# Mutating a minibinder against the ribonuclease P protein component

The target was the ribonuclease P protein component from the Bacteroidota/Chlorobiota group.

Target sequence: MNITPITGFGVFRSVLQNGIRTTVGPVGLTVCIAPGPTDSIRIGVGIGKRFARRATARSRMRRLLRESVRMLLPVYEEVLLKIRVDAIVILWKSNLNRAADIRLQDVFPCVKAAFDVSMQRLSRHADPQNV

Starting binder: SAEEYKELFEELMEDIKEMKKLANEEQKKELEDIAKIVEEVYNEFGDTPEGFEKLRKLREKLLDIFVDIVLEMQEEEEEEQ

Modelled complex:
């Protein structure tokens, strides 16, 4: 499975407008499904200025989000391929009161929870025989 | 290459143009400021490693603004329910 970053406005916007959104706690997870088999997935992450005023805090948060996704993708690889997920955008939607203190252990469980809910939801629709 | 550098520049300028259609006034001013810097870097540095690095950093700034625009649109949709 090839993983590439989303770096442009058009793709980022298309995923957020057309994808299937799941919000769990501070994590908004949006997933797009390809019309046919795919061996690659595009990943975008973000946090708004209203949640982290300083650019360094937003950059740190984006790094933690990317690391969380990198750790989770192997866990969900079979499901992602079966469903044909070709893009994921992850937005952090909660204030960072102590941005310098936030760590991977604070972020990863939230991202994992959103992945669990999203993948369970999508698996039911993609394979009705498993209902 | 000069072609890759031109493509990166054109993509950034097109992205800014499209984002301005969705942006509020504060965001539009921010985007206009970035557009000026993108043009300055493109014209002054060319397809050098430094030129590419500067344009890529400007892309990161655009993505920050874009996330705010999207989140504001999502909140407006939720409030209209």
């Amino acid at each position: 499975m090839n993983i590439t970053p989303i770096t442009g406005f058009g793709v980022f916007r298309s995923v957020l407008q057309n994808g299937i959104r799941t919000t769990v706690g501070p994590v908004g997870l949006t997933v797009c499904i390809a019309p046919g088999p795919t061996d690659s997935i595009r990943i975008g992450v973000g946090i708004g200025k209203r949640f982290a005023r300083r650019a360094t805090a937003r950059s740190r948060m984006r790094r933690l989000l990317r690391e969380s996704v990198r750790m989770l993708l192997p866990v969900y690889e079979e499901v992602l391929l079966k469903i044909r997920v070709d893009a994921i955008v992850i937005l952090w939607k909660s204030n960072l009161n102590r941005a310098a203190d936030i760590r991977l252990q604070d972020v990863f469980p939230c991202v994992k929870a959103a992945f669990d809910v999203s993948m369970q939801r999508l698996s039911r629709h993609a394979d009705p025989q498993n209902v | 290459s000069a072609e890759e550098y031109k493509e990166l520049f054109e993509e950034l300028m097109e992205d800014i143009k499209e984002m301005k259609k969705l942006a509020n006034e504060e965001q539009k001013k921010e985007l206009e400021d970035i557009a000026k810097i993108v043009e300055e870097v493109y014209n002054e540095f060319g397809d050098t490693p430094e030129g590419f690095e500067k344009l890529r950093k400007l892309r990161e700034k655009l993505l920050d603004i874009f996330v705010d625009i999207v989140l504001e649109m999502q909140e407006e949709e939720e409030e209209e329910q």

All structures and outcomes described here were computed, and none was measured in an experiment.

## F66→G

When F66→G was introduced, the predicted complex was much tighter. In the binder's third helix, F66 had packed against target F9, F12 and R13, whereas glycine only grazed F9. Binder V70 now reached F9 and R13, although binder E18 lost F9 and V67 lost target G46 and I47. Removing an aromatic contact for glycine usually costs something, so my inference is that the ring had crowded this patch. The variant became the running best.

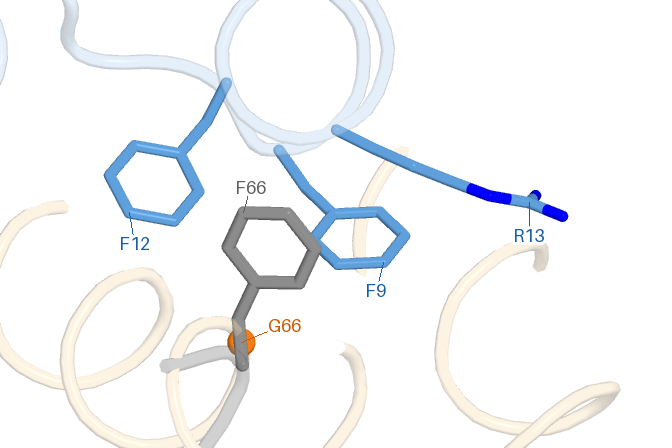
F66→G beside target F9, F12 and R13, with the old side chain in gray, the new one in orange and target residues in blue. Throughout, dashed lines are the polar contacts of just the one model drawn; some don't hold up in repeat predictions, and the text doesn't count them.

## I37→E

I37→E rendered the binder more potent in the prediction, and was carried forward. Neither residue at this position in the second helix made steady contact with the target. A salt bridge appeared far away, between binder E78 and target R21. Extra negative charge may suit such a basic target, but the local contacts don't explain the gain.

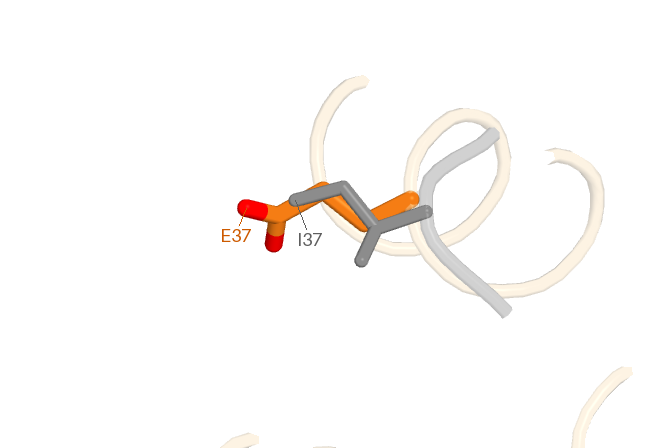
I37→E, with no target residue close enough to draw.

## I65→L

With I65→L, the binder's predicted affinity held steady. This exchanged one hydrophobic isomer for another at a third-helix position where neither engaged the target. The running best kept I65.

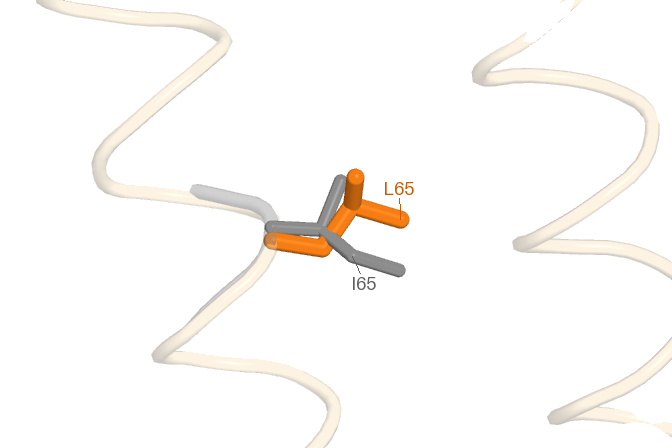
I65→L, with no target residue near enough to show.

## L71→Y and E75→Y

For the variant combining L71→Y and E75→Y, computed binding deteriorated. In the third helix, L71 had rested on target L91. Y71 spread across G48, F51, L91 and K93 and hydrogen-bonded to the W92 backbone. Meanwhile, Y75 lay against target R50 and F51, giving up the salt bridge from E75 to R50.

A broader footprint was therefore no guarantee of improvement. The lost charge pair or crowding by the rings could have been responsible, but the two mutations can't be judged separately. Both were dropped.

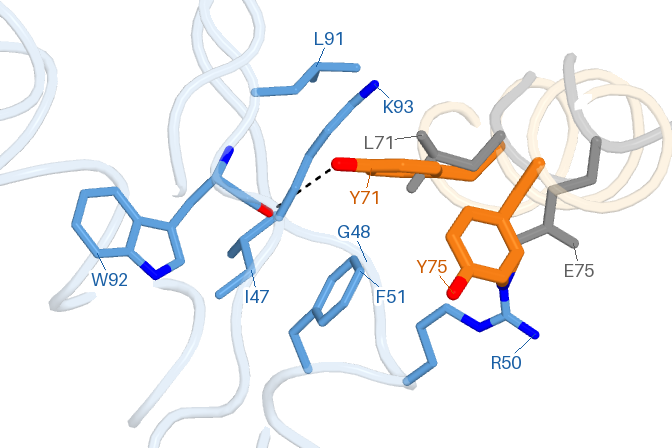
L71→Y and E75→Y with target I47, G48, R50, F51, L91, W92 and K93.

## D15→N

The D15→N variant's modelled grip was about the same as before. D15, in the first helix, had packed on target F9 and hydrogen-bonded to its backbone. Asparagine, whose amide can donate as well as accept, bonded to the backbones of both T7 and F9 and packed on G8. Binder E11 also gained a hydrogen bond to T7. Possibly offsetting this, binder L63 lost target F12 and the E78 bridge to R21 disappeared. D15 stayed.

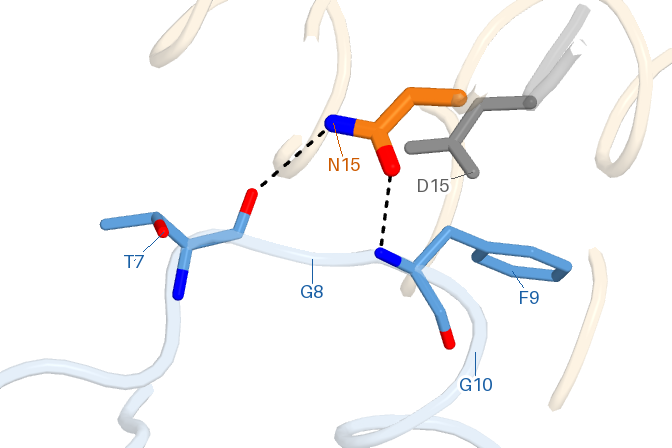
D15→N beside target T7, G8, F9 and G10.

## E72→A

When E72→A was introduced, the predicted complex was essentially no different. This third-helix glutamate had only brushed target R50, and alanine made no lasting contact. Being near an arginine apparently had not made it important. The mutation was not kept.

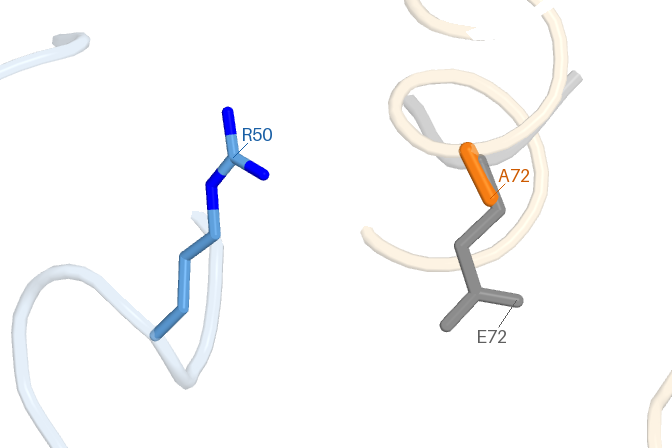
E72→A near target R50.

## M73→E

M73→E made the binder more potent than the running best in the prediction. Methionine, in the third helix, had made only glancing contact with target R13 and Q17. Glutamate formed a salt bridge with R13, and binder I69 began packing on F9. Replacing a loosely engaged hydrophobic chain with a complementary charge plausibly accounted for the gain. This became the running best.

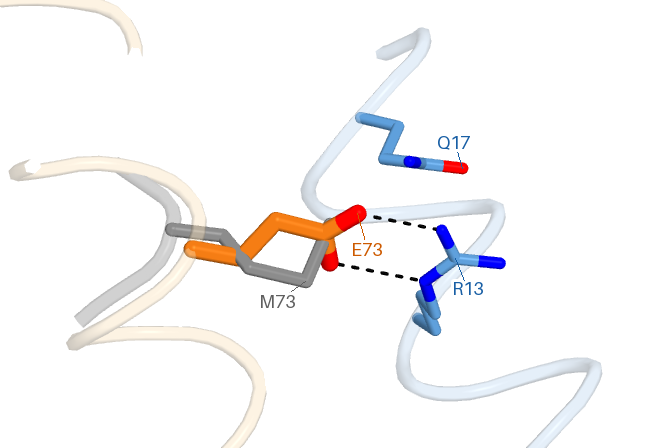
M73→E beside target R13 and Q17.

## L63→W

With L63→W, predicted affinity stayed about level. Leucine, in the third helix, had covered target T7, G8, F9 and F12. Tryptophan covered I6, T7, G8 and F12 and hydrogen-bonded to the V45 backbone, something leucine's side chain cannot do.

Binder V67 regained target G46 and I47, and D15 picked up G8. However, binder R59 lost T7, I69 lost F9, and E60 lost a salt bridge to target R66. The exchanges seem to have cancelled, and L63 remained.

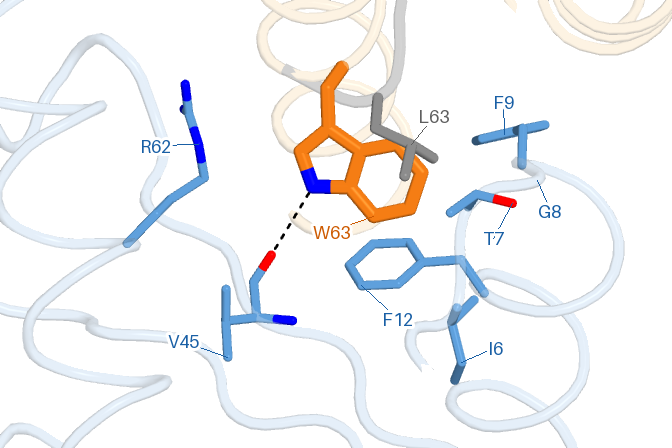
L63→W among target I6, T7, G8, F9, F12, V45 and R62.

## E10→D

For the E10→D variant, computed binding persisted largely unchanged. The mutation shortened a first-helix side chain while preserving its charge, and neither version had a steady partner on the target. It was not carried forward.

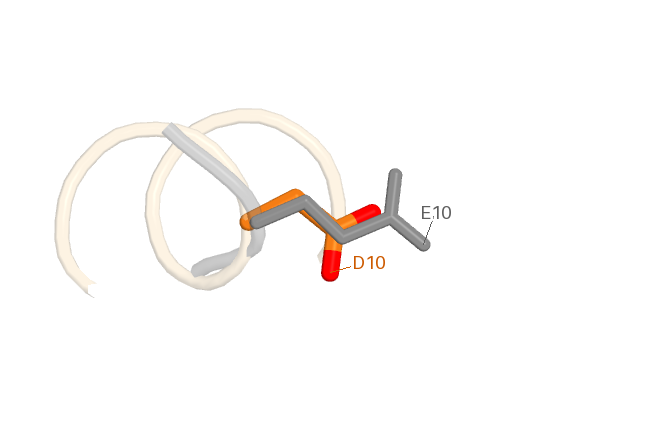
E10→D, with no target residue within drawing range.

## E73→D and E75→P

The modelled grip of the variant carrying E73→D and E75→P was looser than before. Both third-helix glutamates had formed salt bridges, E73 with target R13 and E75 with R50. The shorter D73 hardly reached R13, and P75 merely grazed R21. Proline also lacks the backbone NH that a helix relies on. Either mutation could have done the damage, and neither was kept.

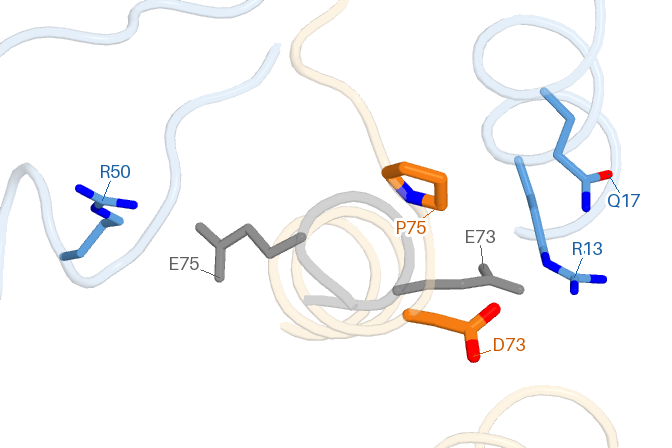
E73→D and E75→P with target R13, Q17 and R50.

## M19→V

When M19→V was introduced, the predicted complex was weaker. Both side chains packed on target F9 from the first helix, but with valine, binder D15 and I69 no longer packed on that ring. New contacts from binder L71 to target L91 and from Q74 to K93 did not make up the difference. A short, branched residue probably fitted around F9 less well than flexible methionine, which stayed.

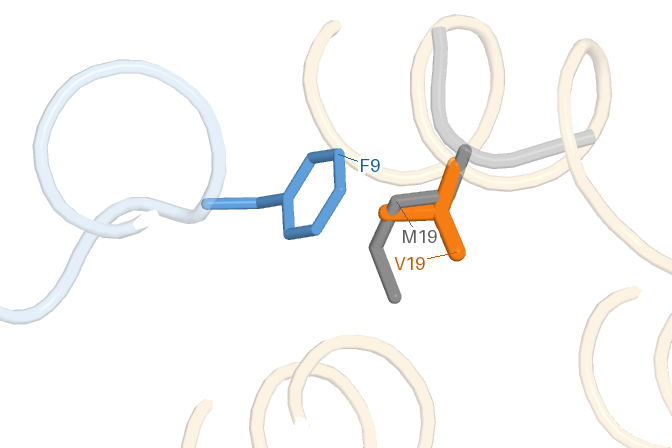
M19→V against target F9.

## E60→I

E60→I left the binder about as potent as the running best in the prediction. The third-helix glutamate had paired with target R66, while isoleucine only skimmed R62. That salt bridge thus looked dispensable, perhaps because exposed charge pairs compete with water. E60 was retained.

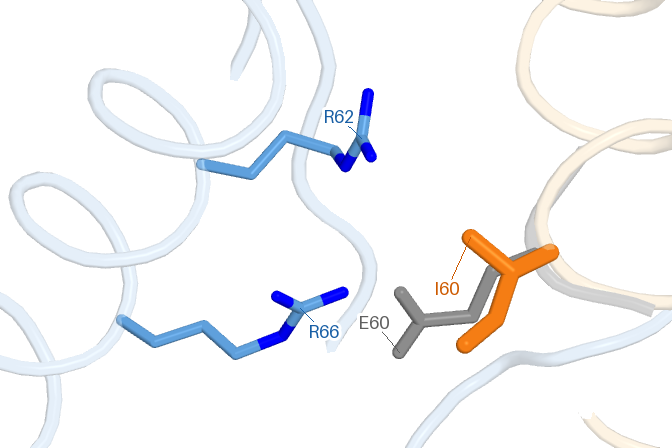
E60→I near target R62 and R66.

## M19→Q

With M19→Q, the binder's predicted affinity fell. Glutamine still touched target F9, but the binder shifted on the target. Binder D15 lost both its packing and its backbone hydrogen bond to F9, and E30 lost its salt bridge to K49. In the new pose, binder E18 met F9, V70 met F12 and D68 paired with R58.

Glutamine has roughly methionine's length but is polar. Together with the valine result, this suggested that position 19 needed both reach and hydrophobicity. M19 stayed again.

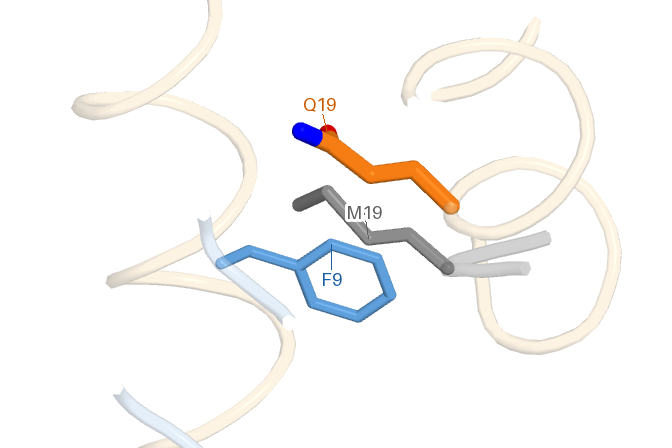
M19→Q against target F9.

## D15→N with E73 in place

For D15→N, now made in the binder carrying E73, computed binding was about unchanged. As before, asparagine bonded to the target's T7 and F9 backbones and moved its packing from F9 to G8, while binder E11 bonded to T7. Nothing was lost elsewhere this time, yet the added hydrogen bonds brought no clear benefit. The running best kept D15.

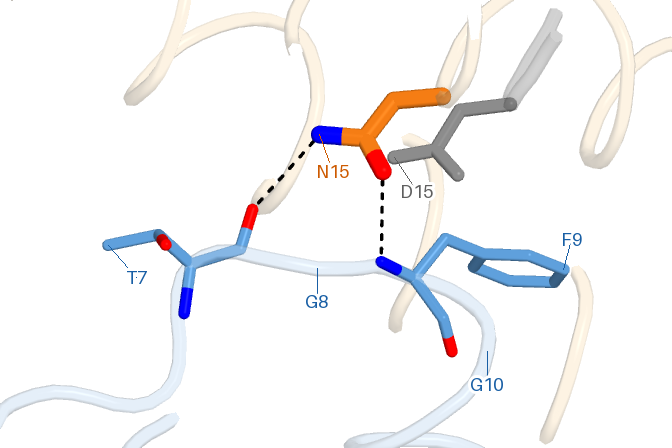
D15→N in the E73 binder, beside target T7, G8, F9 and G10.

## Q74→I

The Q74→I variant's predicted grip was no tighter or looser than before. Glutamine, late in the third helix, had hydrogen-bonded to the backbone of target L16. Isoleucine instead packed on L16 and R21, and binder E73 gained a hydrogen bond to Q17. Polar and nonpolar contacts seemed interchangeable here, and Q74 remained.

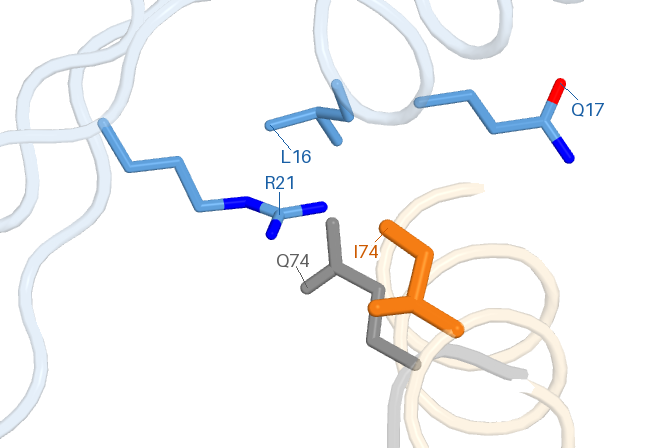
Q74→I with target L16, Q17 and R21.

## D15→L

When D15→L was introduced, the modelled complex was weaker. Leucine packed on target G8 and F9 but could not replace aspartate's hydrogen bond to the F9 backbone. Since asparagine had been tolerated, the position probably needed a polar partner for that backbone more than it needed a charge. Leucine was dropped.

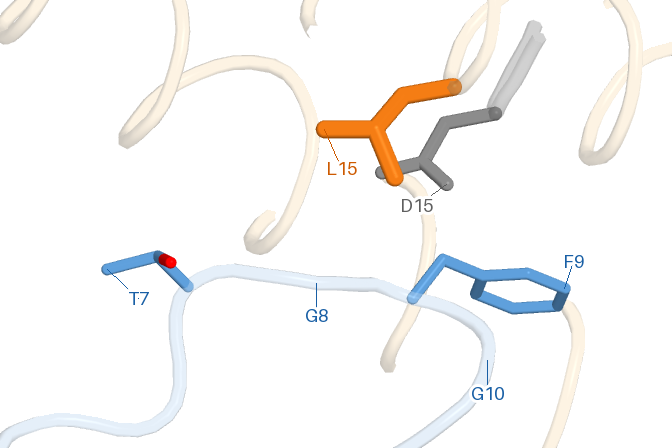
D15→L beside target T7, G8, F9 and G10.

## D15→N and L63→W

Together, D15→N and L63→W made the binder more potent in the prediction. N15 bonded to the target's T7 and F9 backbones, while W63 bonded to the V45 backbone and covered T7, G8, F9 and F12. Binder E11 gained a hydrogen bond to T7, E60 gained one to S59, and V67 reached G46. Binder R59 lost T7, and E60 lost target R66.

Each mutation alone had been neutral on this same background, and each had given up its position's packing on F9. In combination, both packed on F9, which suggests that they helped seat the target's loop from two helices at once. The pair entered the running best.

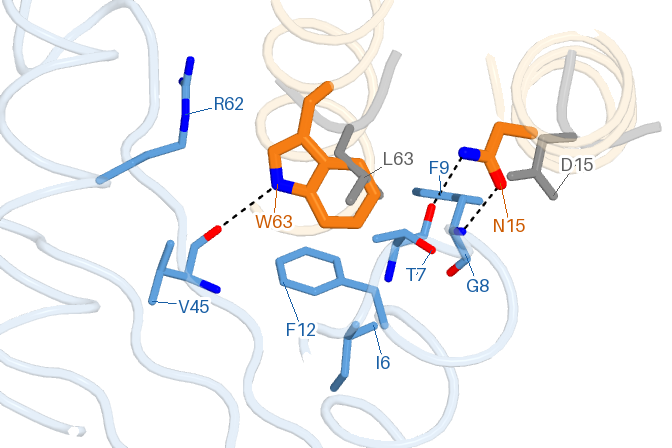
D15→N and L63→W with target I6, T7, G8, F9, F12, V45 and R62.

## W63→V

With W63→V, predicted affinity fell. Valine touched only target R62, abandoning T7, G8, F9, F12 and the V45 hydrogen bond. Hydrogen bonds from binder E11 to T7 and from E77 to Q17 also vanished. Valine was probably too short to fill a site that leucine and tryptophan had both reached. W63 stayed.

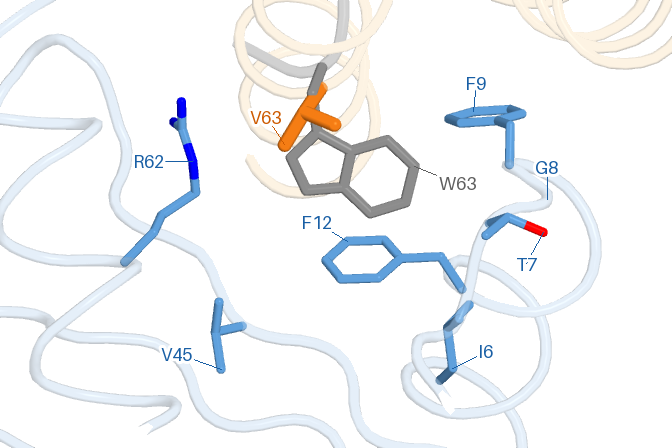
W63→V among target I6, T7, G8, F9, F12, V45 and R62.

## The overall best design

The best design carried D15→N, I37→E, L63→W, F66→G and M73→E. It was predicted to bind far better than the starting binder, with a confidently modelled interface.

Final binder: SAEEYKELFEELMENIKEMKKLANEEQKKELEDIAKEVEEVYNEFGDTPEGFEKLRKLREKLWDIGVDIVLEEQEEEEEEQ

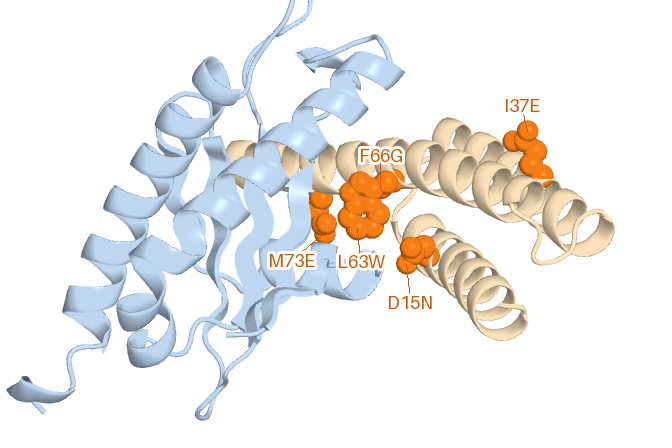
The final complex, with the target in pale blue, the binder in pale orange and side chains that differ from the start as orange spheres.

## What this target wants from a binder

The predictions favored a close, largely hydrophobic fit around target F9 and F12, supplied by binder M19, L22, W63, V67, I69 and V70. Position 19 did best with a long nonpolar chain and position 63 with a large one, while position 66 did far better as glycine than as phenylalanine. The target's backbone at T7, F9 and V45 suited hydrogen-bonding partners, with N15 and W63 paying off as a pair.

Around that patch, the models favored acidic residues facing target arginines. E73 against R13 had the most direct support. E75 against R50 was changed only in double mutants, and D64 against R58 and R62 was never mutated. Positions 60, 72 and 74 tolerated substitution, and glutamate at 37 helped without direct contact.

The predictions argued against valine or glutamine at 19, leucine at 15, valine at 63 and the original ring at 66, as well as the pairs Y71 with Y75 and D73 with P75.